# Side-chain swaps in a nanobody against beta-lactamase

The binder covers a mostly helical surface of a beta-lactamase, where aromatic and aliphatic side chains lie among charged and polar ones. The target chain shown may be a single domain of the protein.

Target: MKKNKFRKGNEIMSKLCKANVYKACRNVSISYENGFGVKQDYFKAKELYEKACKGNDYVACFNLGIIYKYGQGIKQDYQKTNEFYKKACDGGHNTACFYYNAQEVK

Starting nanobody: QVQLQESGGGLVQPGGSLRLSCAASGTDSDTEINGWYRQAPGKERELVASIMEGYEPYYAESVEGRFTISRDNVKNTLYLQMNSLKPEDTAMYYCRDANTRSWGQGTQVTVSS

Predicted starting complex, target first:
């Protein structure tokens, strides 16, 4: 059996994500975004960030905005970027507030 | 805004040890400092070690057995103990906060033969 510390964690956190532990969804999303113990897959990362963001994990909302900003595995969409930055900001994610305000001014 | 500060770099001889620290300041944001990266001149930044809730610590193959990552969740401080240092470990070392995607400014590690 391969000793891949990310693979074991991904199995555990995926089960927790199915049970609506939204931080677990975010952590699995990070693994898919970066290819940690799984094949990199931005679309899968986006799906899991979406679940976490709907559950008010505002870090996941911020990360979802980043995916739309750079068009990672999906078409770039600055309107969605700003929508998710605003949701993260309204939930107390101060870095998202900074990025949202910078986008709105321009 | 979150600012990350690395410290503990320096010049050491091969076989030496260093301990890096990374702490956040301006902590109005929820932060989770979770990884050490390094960048040698002319190379891309690479993940050296990472720690994430629910996961065992990860190490790049080149440092496994020599480096140990740890985090003090109360202080929100990330550490990297680097033992048996080699010239190929020479790089600027950065920490990263997973929640804000912020980087520190880096701390230089130089292992001189």
């Amino acid at each position: 059996m391969k000793k891949n510390k990310f693979r074991k964690g991904n199995e555990i956190m995926s089960k927790l994500c199915k049970a609506n532990v939204y931080k677990a969804c975010r952590n699995v999303s990070i693994s898919y975004e970066n290819g940690f113990g799984v094949k990199q897959d931005y679309f899968k990362a986006k799906e899991l960030y979406e679940k976490a963001c709907k559950g008010n994990d505002y870090v996941a909302c911020f990360n979802l905005g980043i995916i739309y900003k750079y068009g990672q595995g999906i078409k770039q969409d600055y309107q969605k970027t700003n929508e998710f930055y605003k949701k993260a900001c309204d939930g107390g994610h101060n870095t998202a507030c900074f990025y949202y305000n910078a986008q709105e001014v321009k | 805004q979150v600012q990350l500060q690395e410290s503990g770099g320096g010049l050491v001889q091969p076989g030496g040890s260093l301990r890096l620290s990374c702490a956040a300041s301006g902590t109005d944001s929820d932060t989770e400092i979770n990884g050490w990266y390094r960048q040698a001149p002319g190379k891309e930044r690479e993940l050296v070690a990472s720690i994430m809730e629910g996961y065992e610590p990860y190490y790049a193959e080149s440092v496994e057995g020599r480096f140990t990552i740890s985090r003090d969740n109360v202080k929100n401080t990330l550490y990297l103990q680097m033992n048996s240092l080699k010239p190929e470990d020479t790089a600027m070392y950065y920490c990263r906060d997973a929640n804000t995607r912020s980087w520190g400014q880096g701390t230089q590690v130089t292992v001189s033969s």

All structures and binding outcomes here come from computation rather than experiment. Residues are numbered sequentially along each chain, not by an antibody scheme. Every trial makes its swaps in the binder, starting from the best design so far, called the template, and is compared with it.

At the start, the binder's CDR2 loop lies against the target's Phe6, Met13 and Asn27, CDR3 reaches target Glu33, Phe62 and Ile66, and CDR1 contributes a salt bridge to target Lys23.

## Trial 1

Met52Leu/Arg101Lys ranks lower than the starting design. Binder Met52 packs against target Asn27 and Ile30, whereas leucine only grazes Ile30. Lysine keeps arginine's salt bridge to target Glu33 but gives up the Phe62 contact and the Asn63 hydrogen bond, perhaps for want of the flat guanidinium group.

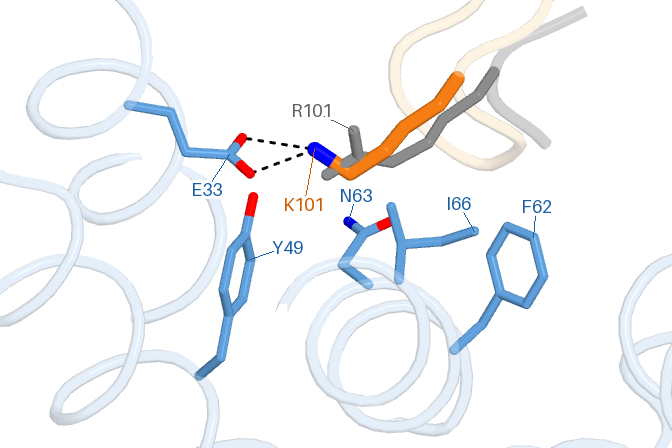
Arg101Lys near target Glu33, Phe62, Asn63 and Ile66, with the old side chain gray, the new one orange and target residues blue. These views use one predicted model apiece and draw its polar contacts as dashes; a bond that most other predictions lack is treated as absent in the text.

## Trial 2

With Ser29Leu/Met52Tyr, predicted binding is much weaker. The variant has no reliable pose, so its contacts cannot be read. Binder Ser29 only brushes target Asn94 in the template, while Met52 rests on target Asn27 and Ile30, where a rigid ring may not fit.

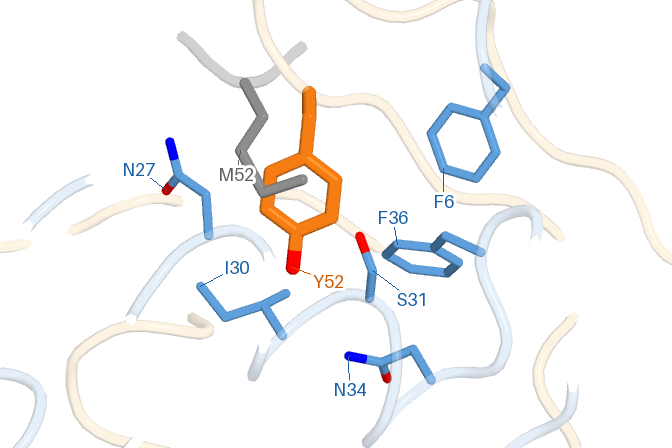
Met52Tyr beside target Asn27, Ile30, Ser31 and Phe36.

## Trial 3

Tyr55Phe/Ala98Ser ranks lower. Phenylalanine still lies on target Phe6, Gly9, Asn10 and Met13, but without the hydroxyl, the hydrogen bonds to target Asn10 and Ser31 disappear, a plausible cause. Binder residue 98 makes only marginal contact in either form.

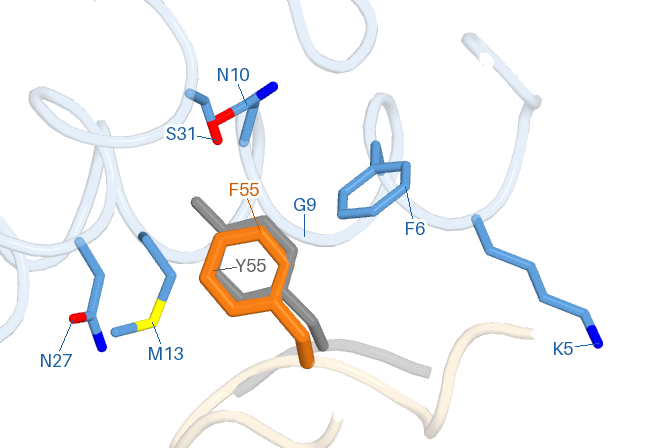
Tyr55Phe among target Phe6, Asn10, Met13 and Ser31.

## Trial 4

Predicted binding is stronger for Asp30Tyr/Met52Gln, which becomes the template. Binder Asp30 has no lasting contact, but tyrosine reaches target Val59, Gly92 and His93 and hydrogen-bonds to the Gly91 backbone. Glutamine trades methionine's packing for a hydrogen bond to target Asn27.

Nearby, binder Asp28 gains contact with target Asn94 and hydrogen bonds to Thr95. This newly engaged CDR1 may outweigh the hydrogen bonds lost from binder Glu53 to target Asn27 and from binder Tyr55 to target Ser31.

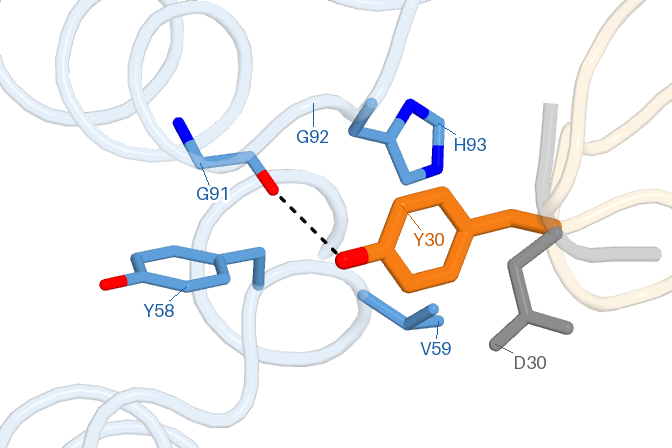
Asp30Tyr with target Val59, Gly91, Gly92 and His93.

## Trial 5

Tyr30Arg/Gly54Phe ranks far below the new template. Arginine holds none of the tyrosine's contacts, and the hydrogen bonds of binder Asp28 and Gln52 also go. The new phenylalanine meets target Met13, and binder Glu32 pairs with target Arg26, but these gains apparently do not compensate.

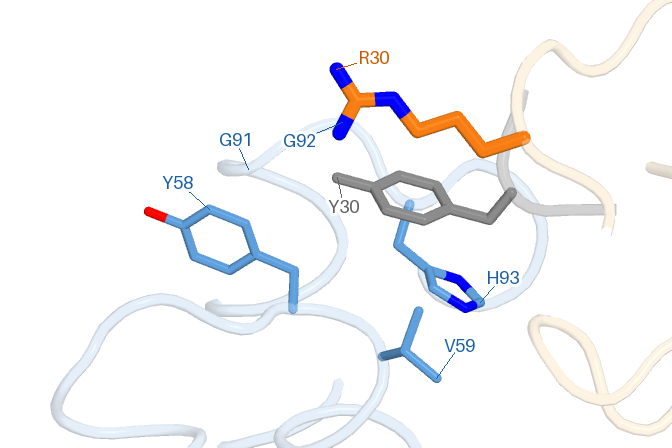
Tyr30Arg near target Val59, Gly91 and His93.

## Trial 6

Tyr55Trp/Tyr58Gln makes predicted binding much weaker. No dependable pose emerges. Both binder tyrosines touch target Phe6 in the template, and Tyr55 lies close against the helix at Gly9 and Asn10, where tryptophan may be too bulky.

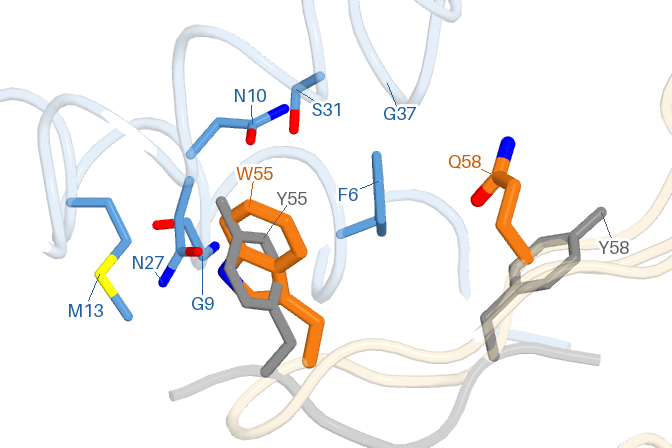
Tyr55Trp/Tyr58Gln around target Phe6, Asn10, Met13 and Gly37.

## Trial 7

Arg96Tyr/Arg101His ranks higher and is carried forward. Histidine replaces the salt bridge to target Glu33 with a hydrogen bond, keeps the bond to Asn63 and still covers Phe62 and Ile66. A compact polar ring seems suited to this mixed patch. Tyr96 just reaches target Asn34, where Arg96 has no steady partner.

Binder Asn34 and Ser50 now meet target Phe36, and binder Glu32 pairs with target Arg26, while binder Gln52 and Asn99 lose hydrogen bonds. Neither swap can be credited alone.

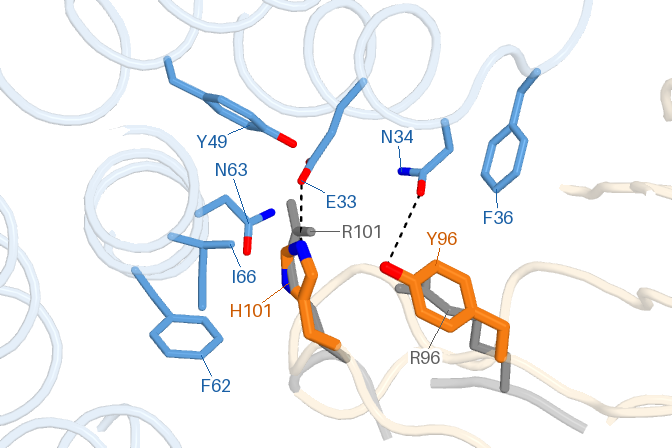
Arg96Tyr/Arg101His with target Glu33, Asn34, Phe62, Asn63 and Ile66.

## Trial 8

For Asp28Leu/Glu56Tyr, predicted binding is far weaker. The model cannot place this variant with confidence. Leucine cannot make aspartate's hydrogen bonds to the side chain and backbone of target Thr95, and tyrosine removes a negative charge beside target Lys5. Either could matter.

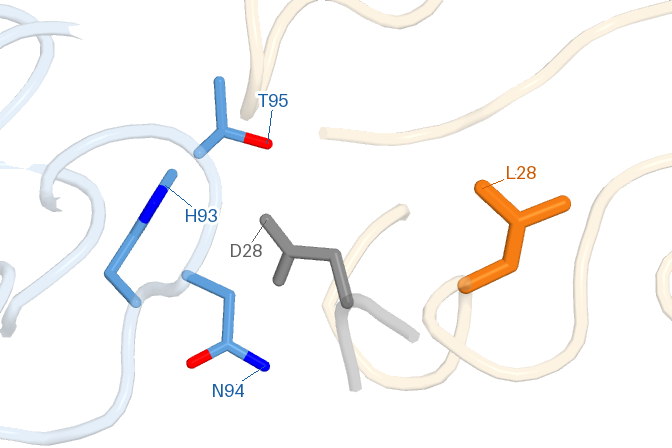
Asp28Leu near target Asn94 and Thr95, with the variant laid onto the template's pose.

## Trial 9

Tyr58Ser/Ala98Thr ranks about level with the template, which stays. Serine retains only a trace of tyrosine's packing on target Phe6 and Gly37. Threonine keeps alanine's contacts with target Ile30 and Asn63 and adds Phe36, which binder Asn34 releases. The ring at 58 may be dispensable, or the swaps may offset each other.

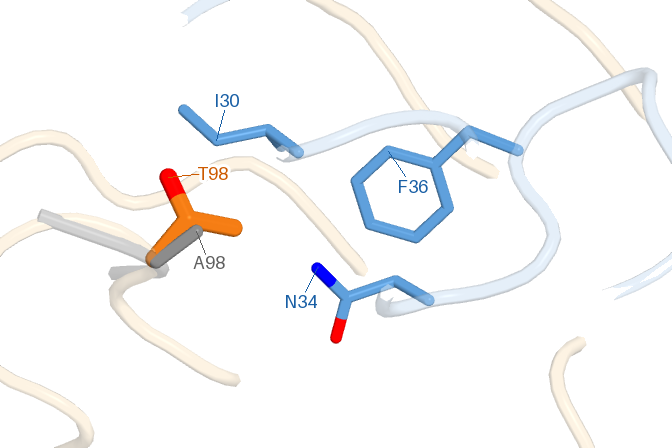
Ala98Thr beside target Ile30, Asn34 and Phe36.

## Trial 10

Glu53Asp/Tyr58Asp gives stronger predicted binding and becomes the template. The shorter acid at 53 preserves the salt bridge to target Lys23. Asp58 leaves target Phe6 but forms a salt bridge with Lys3 and a hydrogen bond to the Gly37 backbone. These polar contacts are the likelier source of the gain, though neither swap is tested alone.

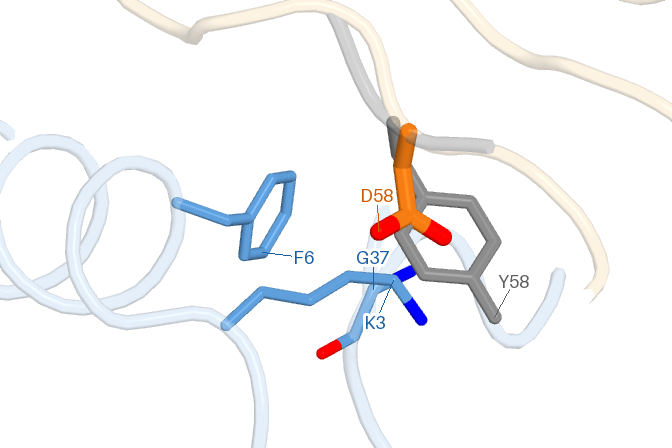
Tyr58Asp with target Lys3, Phe6 and Gly37.

## Trial 11

The Tyr30Leu/Tyr59Glu variant ranks lower. Leucine keeps contact with target Val59 and His93 but loses Gly92 and the hydrogen bond to Gly91, suggesting that hydrophobic bulk alone is insufficient. Glu59 finds no partner, where tyrosine skims target Lys3. Binder Asp58 also loses its hydrogen bond to target Gly37.

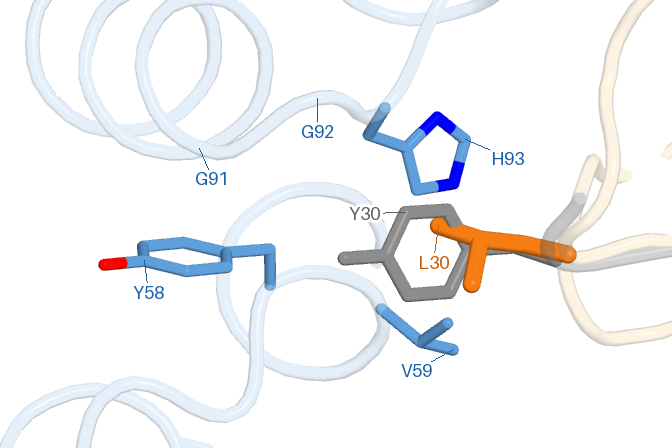
Tyr30Leu facing target Val59, Gly91, Gly92 and His93.

## Trial 12

Predicted binding is much weaker with Tyr30Asp/His101Arg, which restores two starting residues. Aspartate touches only target Val59, and binder Asp28 loses part of its hold on target Asn94 and Thr95. Arginine regains the salt bridge to target Glu33 but does not cover Phe62.

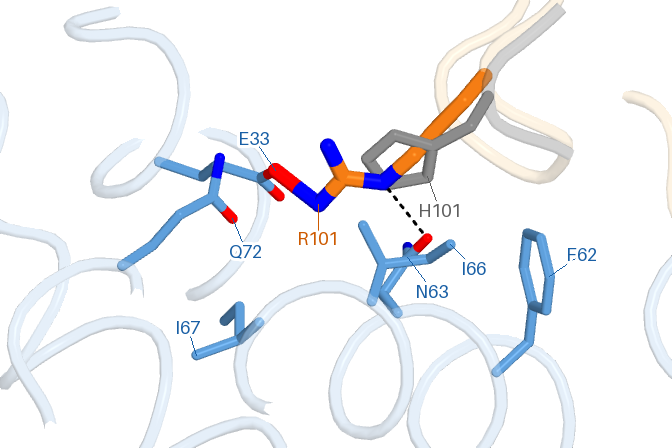
His101Arg among target Glu33, Phe62, Asn63 and Ile66.

## Trial 13

Tyr30Phe/Tyr55Pro ranks far lower. Of tyrosine's partners at 30, phenylalanine keeps only target His93. Proline gives up the whole patch from target Phe6 to Met13 and may also distort CDR2. With both sites disrupted, the cost of the missing hydroxyl at 30 cannot be separated out.

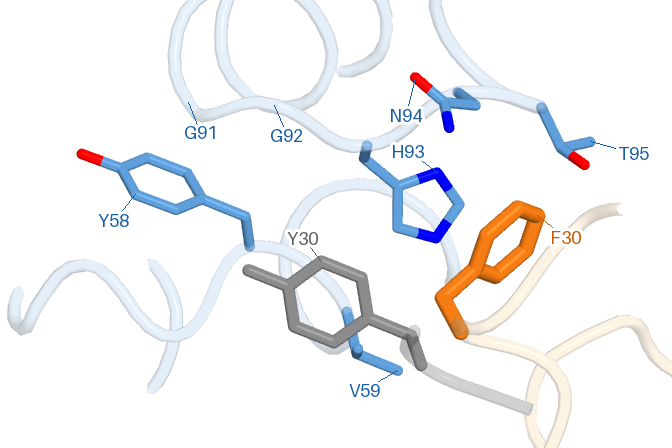
Tyr30Phe near target Val59, Gly91 and His93.

## Trial 14

Ser29Leu/Asn99Tyr has much weaker predicted binding. Tyrosine keeps asparagine's contacts with target Val59 and His93 and adds a hydrogen bond to the Asn94 backbone, while leucine loses only a glancing touch on target Gly92. The contacts do not explain the drop. Ser29Leu also appears in trial 2, so it may be unfavorable itself.

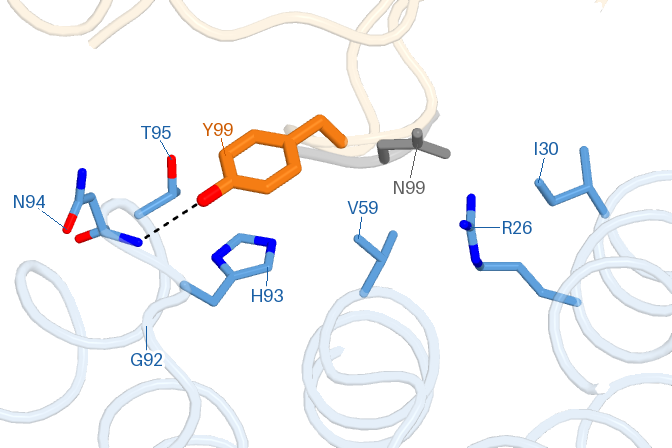
Asn99Tyr with target Val59, His93 and Asn94.

## Trial 15

Ala98Gly/Asn99Leu falls far down the ranking. The binder shifts on the target. Glycine loses alanine's packing on target Ile30, and its backbone bonds to target Asn34 instead of Asn63. Leucine moves from target Val59 and His93 to Asn63 and Ile66. Binder Gln1 and Asp28 lose contacts too, suggesting that this part of CDR3 helps set the overall pose.

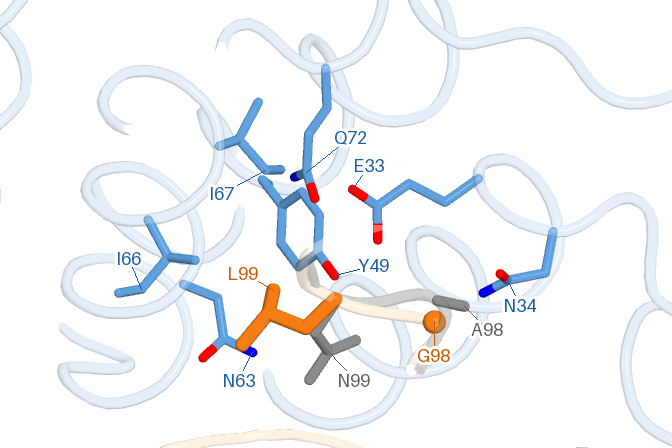
Ala98Gly/Asn99Leu near target Asn34, Asn63 and Ile66, with the template laid onto the new pose.

## Trial 16

With Tyr55Glu/Asp58Thr, predicted binding is far weaker. The pose is too uncertain to interpret. Glutamate replaces the ring that covers target Phe6 and Met13 with a charge, and threonine cannot form the salt bridge to target Lys3.

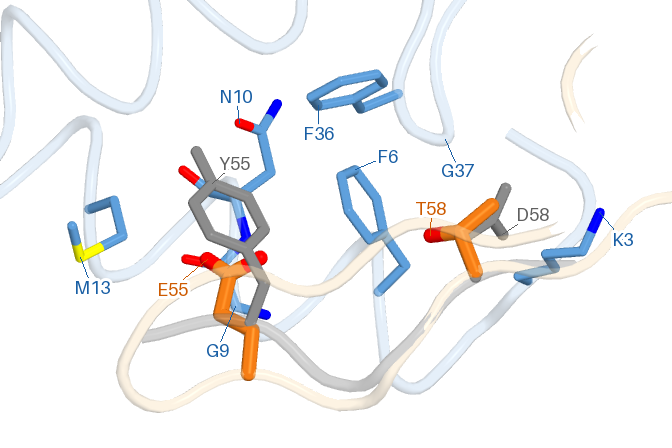
Tyr55Glu/Asp58Thr near target Lys3, Phe6, Asn10 and Met13, with the variant laid onto the template's pose.

## Trial 17

Ala98Leu/Asn99Thr also ranks far lower. Again there is no trustworthy pose. In the template, both binder residues make backbone hydrogen bonds, to target Asn63 and His93 respectively. A larger side chain against target Ile30, or a branched one at 99, could displace that backbone.

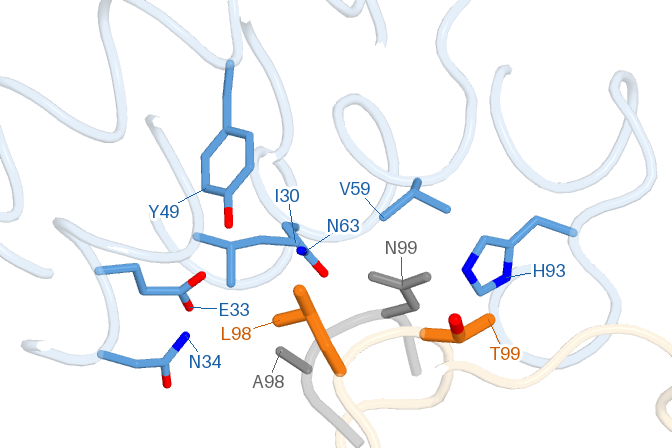
Ala98Leu/Asn99Thr near target Ile30, Val59, Asn63 and His93, with the variant laid onto the template's pose.

## Trial 18

Gln52Leu/His101Arg weakens predicted binding. In the current template, glutamine hydrogen-bonds to target Ser31 and the Asn27 backbone and touches Phe36. Leucine packs in the same area but loses these interactions. Arginine keeps all of histidine's partners, so the contacts point more toward position 52. The drop is smaller than in trial 12, which shares His101Arg, hinting that losing binder Tyr30 is the costlier change.

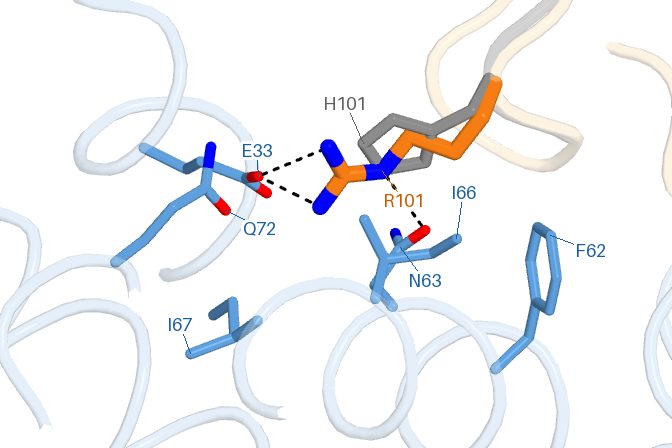
His101Arg beside target Glu33, Phe62, Asn63 and Ile66.

## Trial 19

Tyr30Lys/Asp53Thr ranks below the template. Lysine lies along target Val59 and His93 but misses Gly92 and the hydrogen bond to Gly91. Threonine gives up the salt bridge to target Lys23 and only brushes Met13 and Asn27.

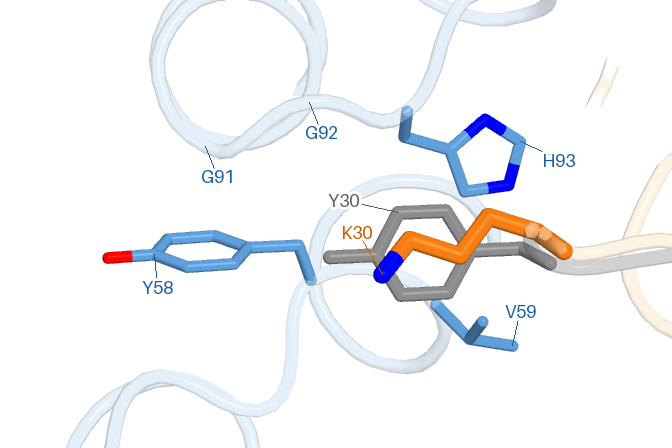
Tyr30Lys with target Val59, Gly91, Gly92 and His93.

## The final design and what the target favors

The best design is the one from trial 10, carrying Asp30Tyr/Met52Gln/Glu53Asp/Tyr58Asp/Arg96Tyr/Arg101His. It ranks far above the start, and its interface is predicted with confidence.

Final nanobody: QVQLQESGGGLVQPGGSLRLSCAASGTDSYTEINGWYRQAPGKERELVASIQDGYEPDYAESVEGRFTISRDNVKNTLYLQMNSLKPEDTAMYYCYDANTHSWGQGTQVTVSS

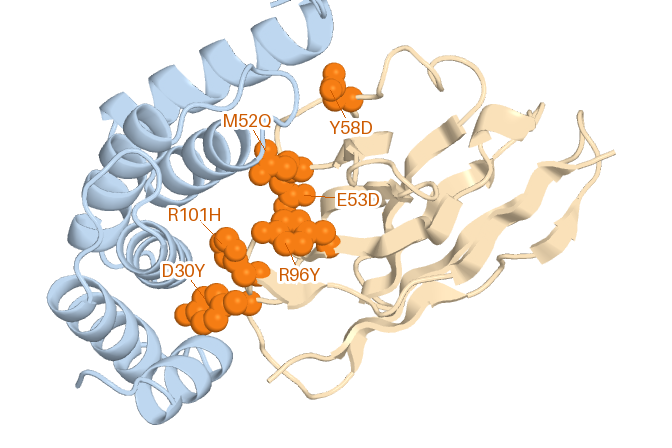
The final complex, with the target pale blue, the binder pale orange and the side chains that differ from the start as orange spheres.

Because the swaps come in pairs, preferences at single positions are inferences. The predictions favor tyrosines at binder positions 30 and 55, each combining packing with a hydrogen bond. The first covers target Val59 and His93 and bonds to Gly91, while the second covers target Phe6 and Met13 and bonds to Asn10. Every variant that replaces either tyrosine ranks lower.

Around these rings, the predictions favor binder acids at 53 and 58 for target Lys23 and Lys3, and Asp28 for target Thr95. Binder position 52 appears to suit glutamine, which can both pack and hydrogen-bond near target Asn27 and Ser31. At 101, histidine serves the polar target residues Glu33 and Asn63 while covering Phe62 and Ile66.

In CDR3, the favored arrangement keeps a small side chain at 98, alanine or perhaps threonine, next to Asn99. The changes to avoid are glycine or leucine at 98, replacement of Asn99, leucine at 29, and hydrophobic swaps that remove the binder's hydrogen bonds or salt bridges.